# Swapping residues in a nanobody against a DUF2188 protein

The target, a DUF2188 domain-containing protein from Erythrobacteraceae: MIEYRFLTPRRRGKWYSTLGQAQAAANRIGAGFLDPGGTFVPYRGTVLEMREKTRPGIETEAPASGASA

The starting nanobody: QLQLVESGGGLVQPGGSLRLSCEASGFISRYDLMGWYRQAPGKQRELVAFIYNPGSINYADSVKGRFTISRDNAKNTVYLQMNSLRPEDTAIYYCAKISPPPGSGPNSDYYYWGKGTPVTVSS

Predicted complex (target, then binder):
């Protein structure tokens, strides 16, 4: 399982289990903005950091395309 | 429907180089997270590299300094330059796209996987 956080020169975001959660958190602290289509656009200096954690309870080698709703 | 197609795999001697490509058949935002995974026989699929934008690149420790991920958004393509290849790099390499659903920060992301391209490093 991959975890995500956004970093700025002044702030370190928390770790989240989805990219969408990390982007929402980054938006709340002003690390970027949502464009008219809803895509997160990071400001210059905003960096995405990722880490891999052991997959809990997953038995298949890959998630199916399309995440759960 | 998005499809990811990897190419550039093959047989190479230790110390050699390969360049993998992943072409998308659908729209890819330059703000989508793209990356490479690999799976060796009998092992779990492991992260190799992700790219979000030029300032947000991550590598697995095992490939740092040898592999370089890049993207060409005009061509909807992600590359993995693999240098100084070792027998332990032998695997099927999969391209991946991770996208949140539009307009929200939901509890889930969408994952899109390619079919994979085999790489064999053998003397």

The site combined a hydrophobic patch on the target's strands (I2, Y4, F6, P42, L48, M50) with the start of a helix (L19, G20, Q21) and the preceding T18. The binder's CDR1, CDR2 and framework L47 covered the patch, while CDR3 met the helix. Numbering runs sequentially along each chain and follows no antibody scheme.

Every structure here, like every gain, loss or tie, was estimated by computation and not measured. Each round began from the running best, initially the starting nanobody.

## Round 1: G105Q and Y110D

With G105Q and Y110D, the nanobody was predicted to bind worse. In CDR3, G105 had grazed target G20, and Y110 had rested against target G66 and A67. Losing glycine's flexibility or the aromatic ring may have hurt, but the variant had no reliable pose to examine.

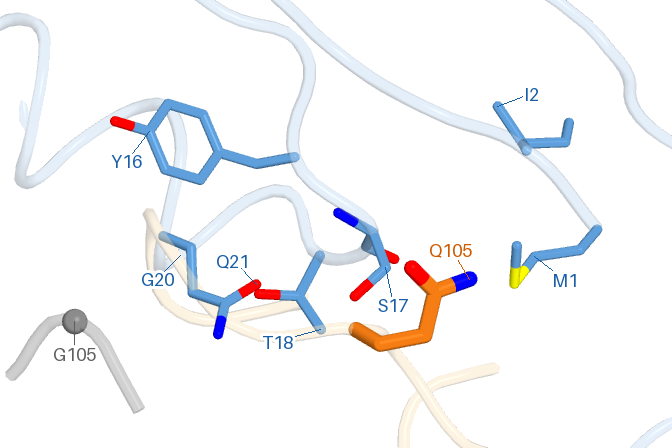
G105Q laid onto the earlier pose, with the old residue gray, the new orange, and target residues including T18, G20 and Q21 blue. Throughout, dashed lines are the polar contacts of just the one model drawn; the text follows the consensus of the predictions, so the two can differ.

## Round 2: G55L, G103S, D109V and Y112F

Predicted affinity decreased with G55L, G103S, D109V and Y112F. Of these binder positions, only D109 had made substantial contact, hydrogen bonding to the backbone of target L19 and G20. Aspartate suits the exposed amides at a helix's start, which valine's side chain cannot bond to. That was a plausible cost, though the new pose was uncertain.

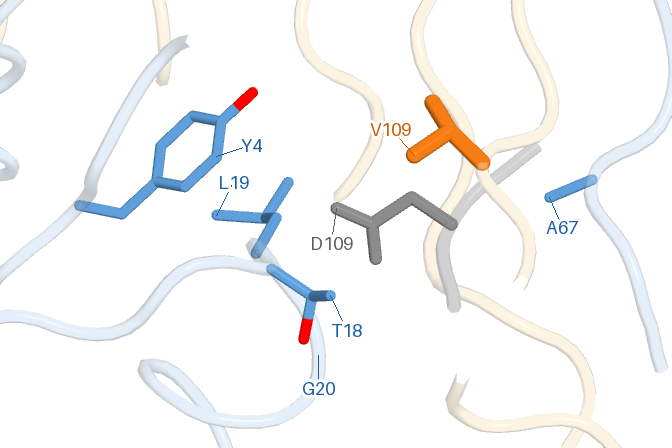
D109V overlaid on the earlier pose, beside target T18, L19 and G20.

## Round 3: I98D and D109Y

The CDR3 swaps I98D and D109Y weakened the modelled interaction. The first put a charge where isoleucine had touched target L19, and the second replaced the helix-bonding aspartate with a bulky ring. Either could have been responsible, and no dependable pose emerged.

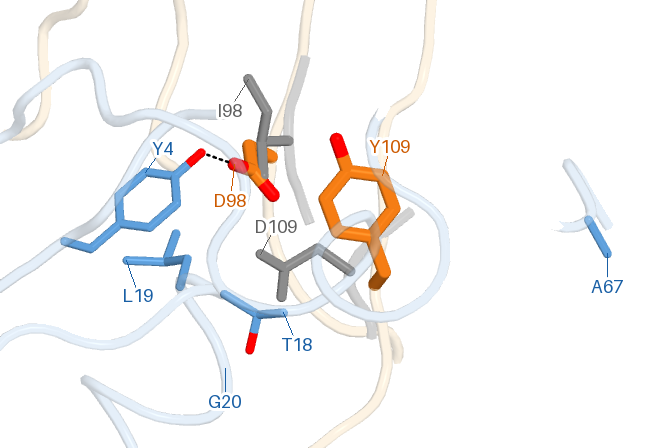
D109Y and I98D near target T18, L19 and G20.

## Round 4: L33I and F50E

L33I with F50E was less likely to bind, by the model. Binder L33 had nestled against target Y4, L19 and M50, and binder F50 against target I2 and M50. The new contacts were unresolved, but burying glutamate there would probably be costly, and isoleucine's different branching may have contributed.

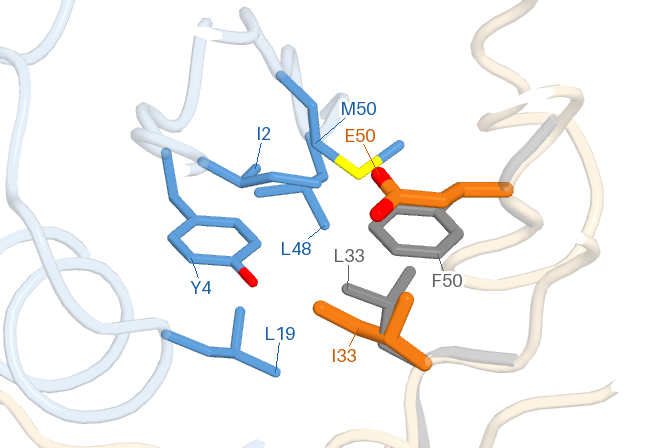
L33I and F50E on the earlier pose, with target I2, Y4, L19 and M50.

## Round 5: Y31V, S56W, P100Y and G105H

The variant carrying Y31V, S56W, P100Y and G105H was predicted to bind more weakly. Binder Y31 had covered target V41 and P42, while binder S56 had hydrogen bonded to the backbone of target L48. Tryptophan may have disrupted that bond, and the new CDR3 rings may have crowded target G20, though their placement was uncertain.

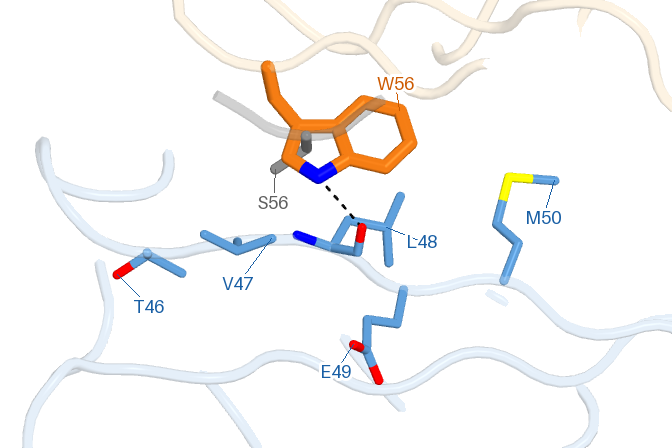
S56W beside target V47, L48 and M50.

## Round 6: Y31H, L33E, P100R and D109L

Together, Y31H, L33E, P100R and D109L lowered predicted affinity. Binder L33 and P100 had both given target L19 nonpolar neighbors, and both became charged, while D109 lost its helix-bonding carboxylate. Without a trustworthy pose, these possible costs could not be separated.

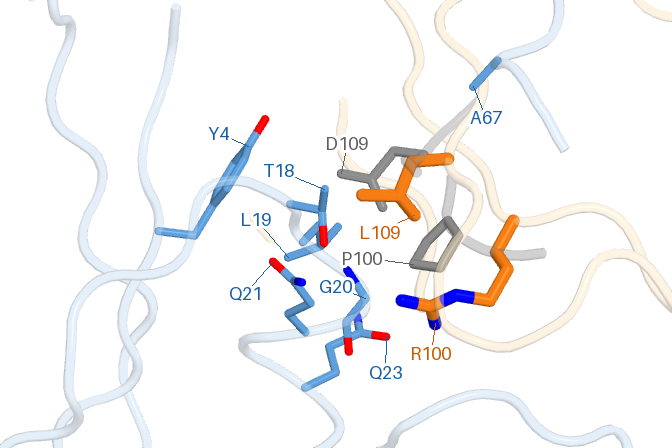
D109L and P100R on the earlier pose, near target T18, L19 and G20.

## Round 7: Y52T and G103F

The modelled interaction got weaker with Y52T and G103F. In CDR2, Y52 had lain against target F6, P42 and L48, whereas binder G103 had no consistent partner. Threonine was perhaps too small to fill the ring's space, although the model could not place the variant reliably. The starting design remained the running best.

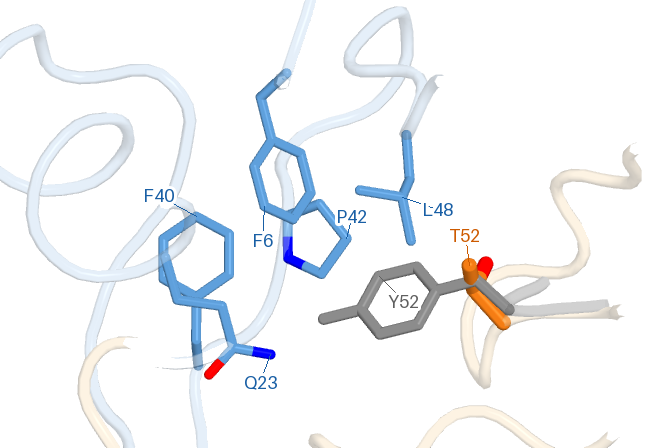
Y52T overlaid on the earlier pose, facing target F6, P42 and L48.

## Round 8: F50L and P100L

With F50L and P100L, the nanobody was predicted to bind more tightly and became the running best. Binder L50 kept the contacts with target I2 and M50, so a ring was not needed to reach them. Binder L100 touched target G20 but no longer L19, and binder D61 came near the similarly charged target E52. These contacts did not explain the gain.

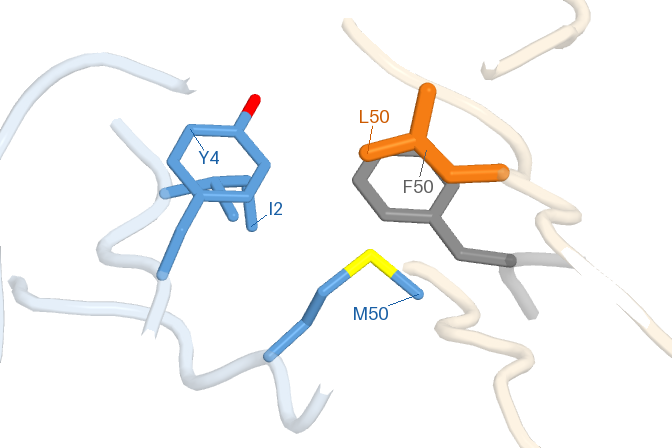
F50L against target I2, Y4 and M50.

## Round 9: L100I, N107Y, D109T and Y112V

Predicted affinity fell sharply with L100I, N107Y, D109T and Y112V. Binder N107 had hydrogen bonded to target Q21, and binder D109 to the helix backbone. Replacing both may have loosened CDR3, but four swaps and an uncertain pose left the cause open.

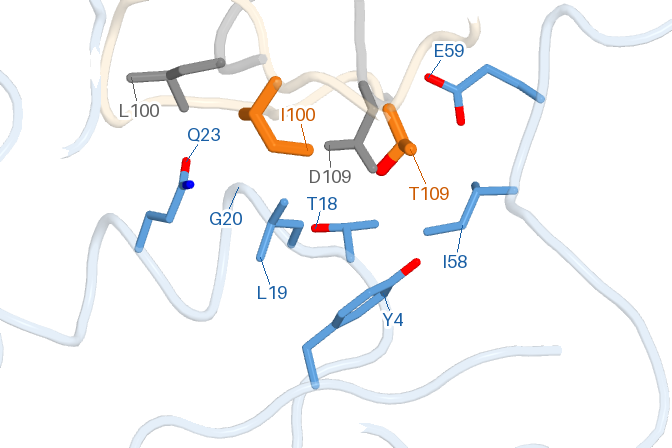
D109T and L100I near target T18, L19 and G20.

## Round 10: Y31V and I57F

Y31V and I57F made binding far less likely, by the model. Binder Y31 had leaned on target V41 and P42, while binder I57 had only brushed target M50. Lost coverage in CDR1 or added bulk in CDR2 could have mattered, and no reliable pose distinguished them.

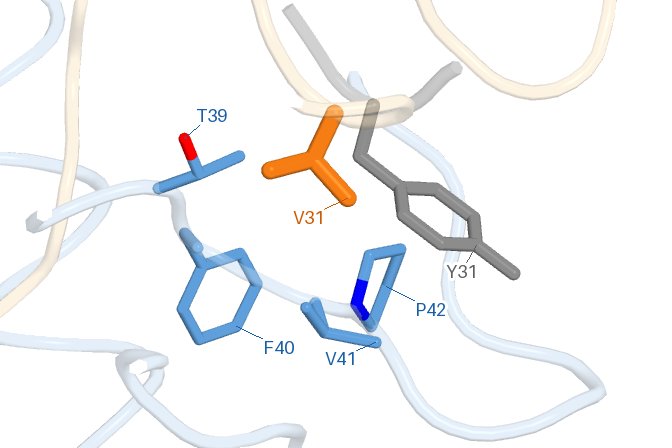
Y31V on the earlier pose, beside target V41 and P42.

## Round 11: S56T and Y112F

S56T and Y112F left predicted affinity about the same and were not kept. Binder T56 retained a hydroxyl and the bond to target L48's backbone, and also reached target M50. Meanwhile, binder Y52 lost contact with target F6 and P42, and position 112 lost its faint touch on target A67. The changes may have offset each other.

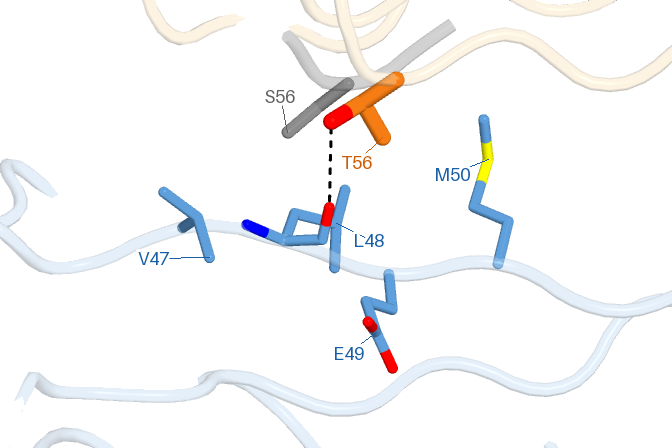
S56T alongside target L48 and M50.

## Round 12: N58H, L100P, P101S and N107L

The modelled interaction got stronger with N58H, L100P, P101S and N107L, and all four were carried forward. Where binder N58 had touched only target M50, histidine also reached R51 and E52 and hydrogen bonded to E52. The restored binder P100 regained target L19, and binder D61 no longer sat near target E52.

Binder L107 gave up the bond to target Q21, and binder S101 made no lasting contact. Histidine's combination of packing and hydrogen bonding offered a plausible explanation, though it was not tested alone.

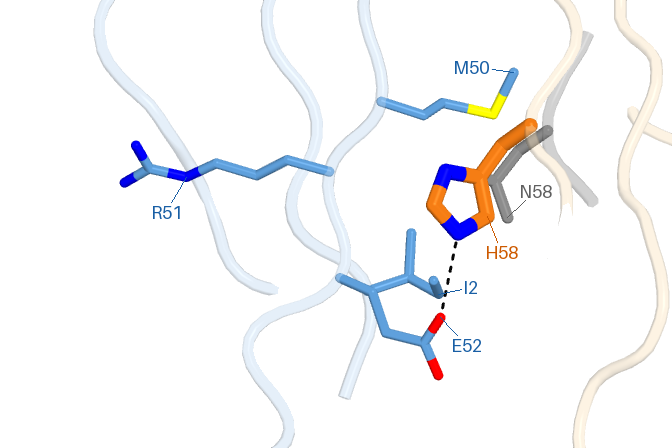
N58H with target M50, R51 and E52.

## Round 13: Y31T, Y52S, I98Y and P100M

After Y31T, Y52S, I98Y and P100M, the design was predicted to bind far worse. Small polar side chains replaced the binder rings that had covered target T39, V41, P42, F6 and L48, while larger ones arrived beside target L19. Both lost packing and crowding were possible, but the pose was unresolved.

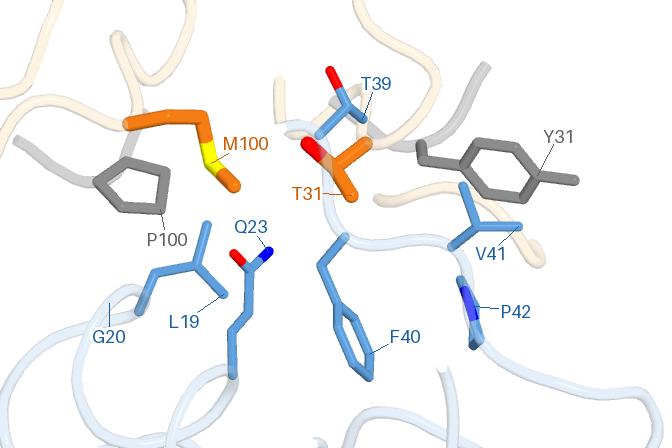
Y31T and P100M on the earlier pose, with target L19, G20, V41 and P42.

## Round 14: S29Q, Y31I, H58L and Y59R

S29Q, Y31I, H58L and Y59R made little difference to the modelled interaction, so the running best stood. Binder positions 29, 31 and 59 lost their target contacts. Binder L58 lacked the bond to target E52 but lay against target I2, M50 and R51. The tie suggested that Y31 was replaceable here, and that nonpolar packing at 58 might compensate for a hydrogen bond.

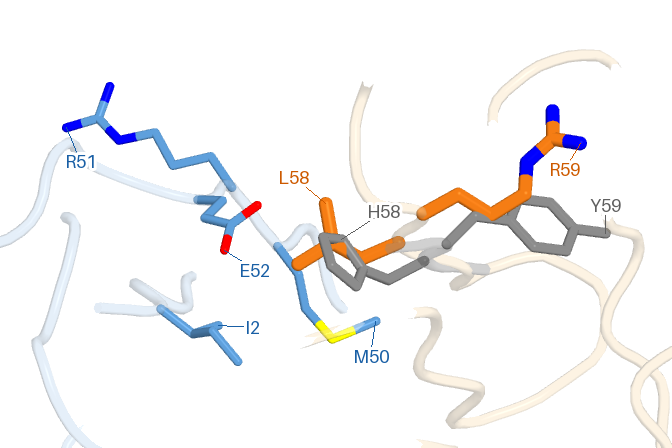
H58L and Y59R near target I2, M50, R51 and E52.

## Round 15: L50Y and P106N

L50Y and P106N greatly decreased predicted affinity. Binder L50 had fitted against target I2 and M50, where tyrosine would add bulk and a hydroxyl. Binder P106 had made a backbone hydrogen bond with target T18, perhaps helped by proline's rigidity. No dependable pose showed which mattered.

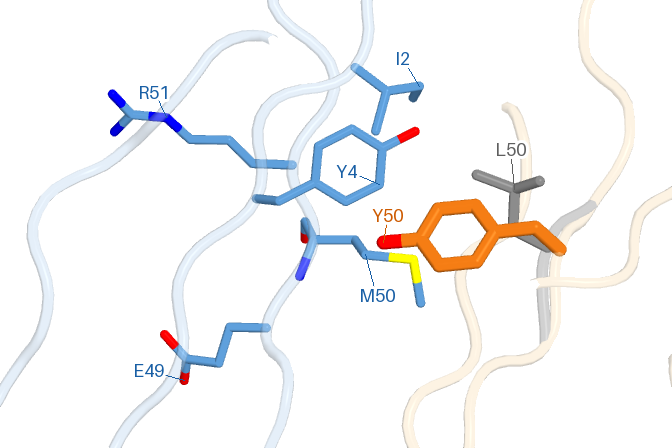
L50Y overlaid on the earlier pose, near target I2, Y4 and M50.

## Round 16: L33Y and Y52F

With L33Y and Y52F, the modelled interaction became much weaker. Binder L33 had sat among target Y4, L19 and M50, a space possibly too tight for tyrosine. Binder Y52, next to target F6 and L48, lost only its hydroxyl. The variant could not be placed with confidence.

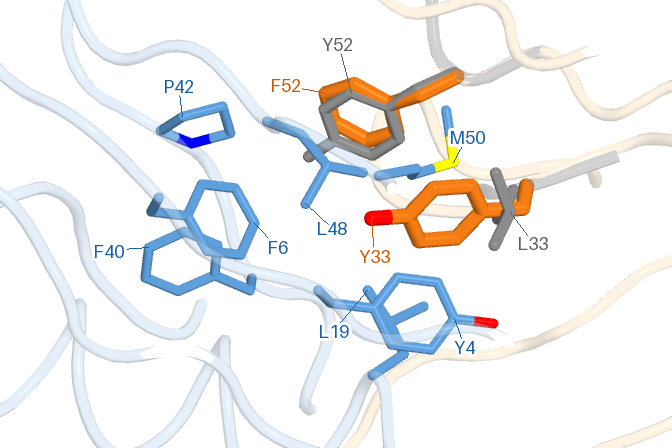
L33Y and Y52F on the earlier pose, among target Y4, F6, L19 and L48.

## Round 17: Y52F and G55E

Predicted affinity increased with Y52F and G55E, giving a new running best. Binder F52 kept target F6 and L48 and added P42, nonpolar surroundings that suit phenylalanine, while binder E55 merely grazed target V47. Elsewhere, binder H58 gained a bond to target M50's backbone, and binder P100 reached target Q23. Neither swap earned sole credit, but the result pointed to L33Y as the previous round's likely problem.

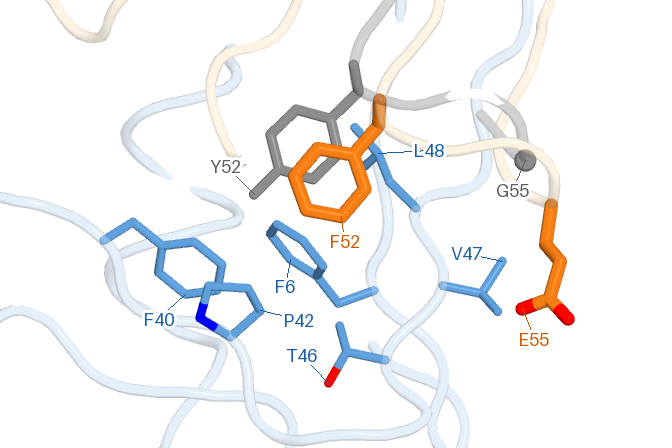
Y52F and G55E with target F6, P42, V47 and L48.

## Round 18: Y31M and P100L

The Y31M and P100L variant was predicted to bind much more weakly. The pose shifted, with binder M31 still on target P42, while binder L100 kept target G20 but lost L19 and Q23. Proline may have fitted the helix better. However, P100L had also been part of the gain in round 8, so context or Y31M could have mattered.

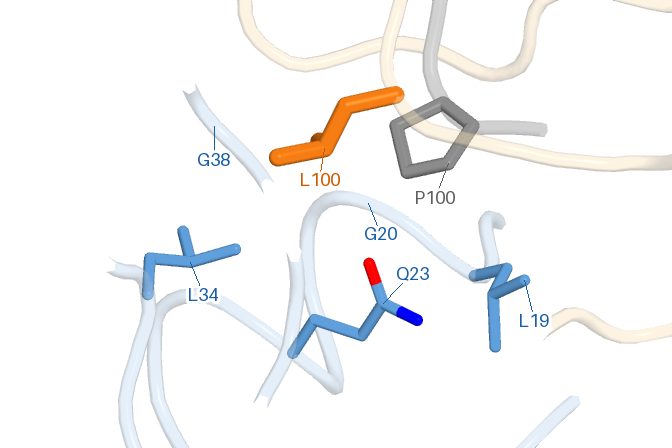
P100L beside target L19, G20 and Q23.

## Round 19: L50F and H58N

L50F and H58N, both reversions, made the design far less likely to bind, by the model. Binder F50 still touched target I2 and M50, but binder N58 lost both hydrogen bonds and the reach to target R51 and E52. Binder L47 also lost target E52, while binder L33 gained target L48. The losses at 58 offered the clearest explanation, without excluding a cost at 50.

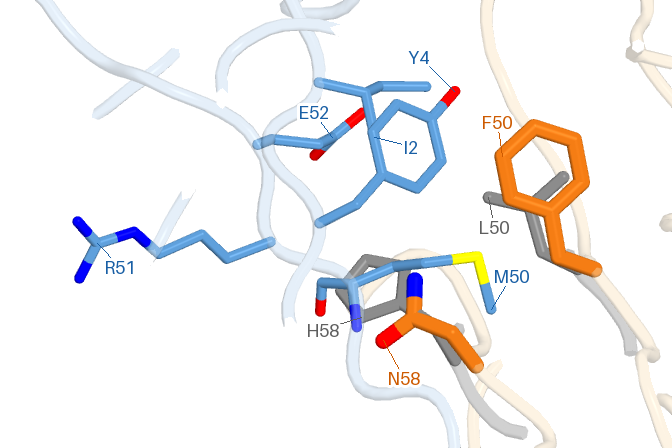
H58N and L50F against target I2, M50, R51 and E52.

## The resulting design

The overall best came from round 17. It carried F50L, Y52F, G55E, N58H, P101S and N107L, had a confidently modelled interface, and was predicted to bind far better than the start.

Its sequence: QLQLVESGGGLVQPGGSLRLSCEASGFISRYDLMGWYRQAPGKQRELVALIFNPESIHYADSVKGRFTISRDNAKNTVYLQMNSLRPEDTAIYYCAKISPSPGSGPLSDYYYWGKGTPVTVSS

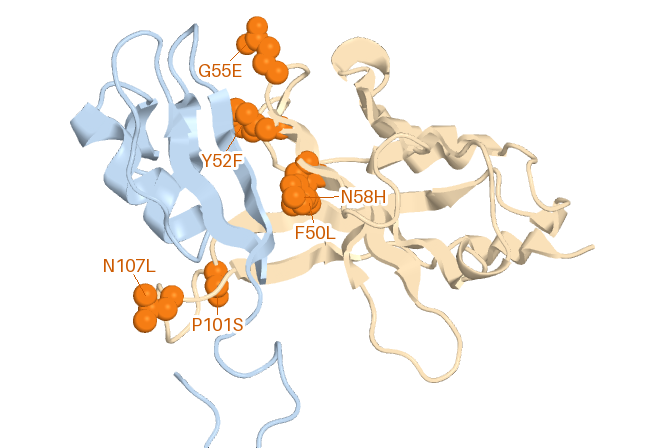
The final complex, with the target pale blue, the binder pale orange and side chains that differ from the start as orange spheres.

## What this target wants from a binder

On the target's strands, the predictions favored fitted nonpolar side chains: leucines at binder positions 33, 47 and 50 around target I2, Y4 and M50, and phenylalanine at 52 against target F6, P42 and L48. Beside these, they favored serine or threonine at binder 56 to bond with target L48's backbone, and histidine at 58 to engage target M50 through E52, though leucine there was tolerated in one combination.

At the helix, the predictions favored binder P100 for packing and D109 for backbone hydrogen bonds. Every variant lacking D109 fared worse, although each carried other swaps too.

The changes to avoid, by the same predictions, were charges at binder 33, 50, 98 or 100, tyrosine at 33 or 50, and small polar residues at 52. Because swaps always came in groups, each of these preferences remained an inference.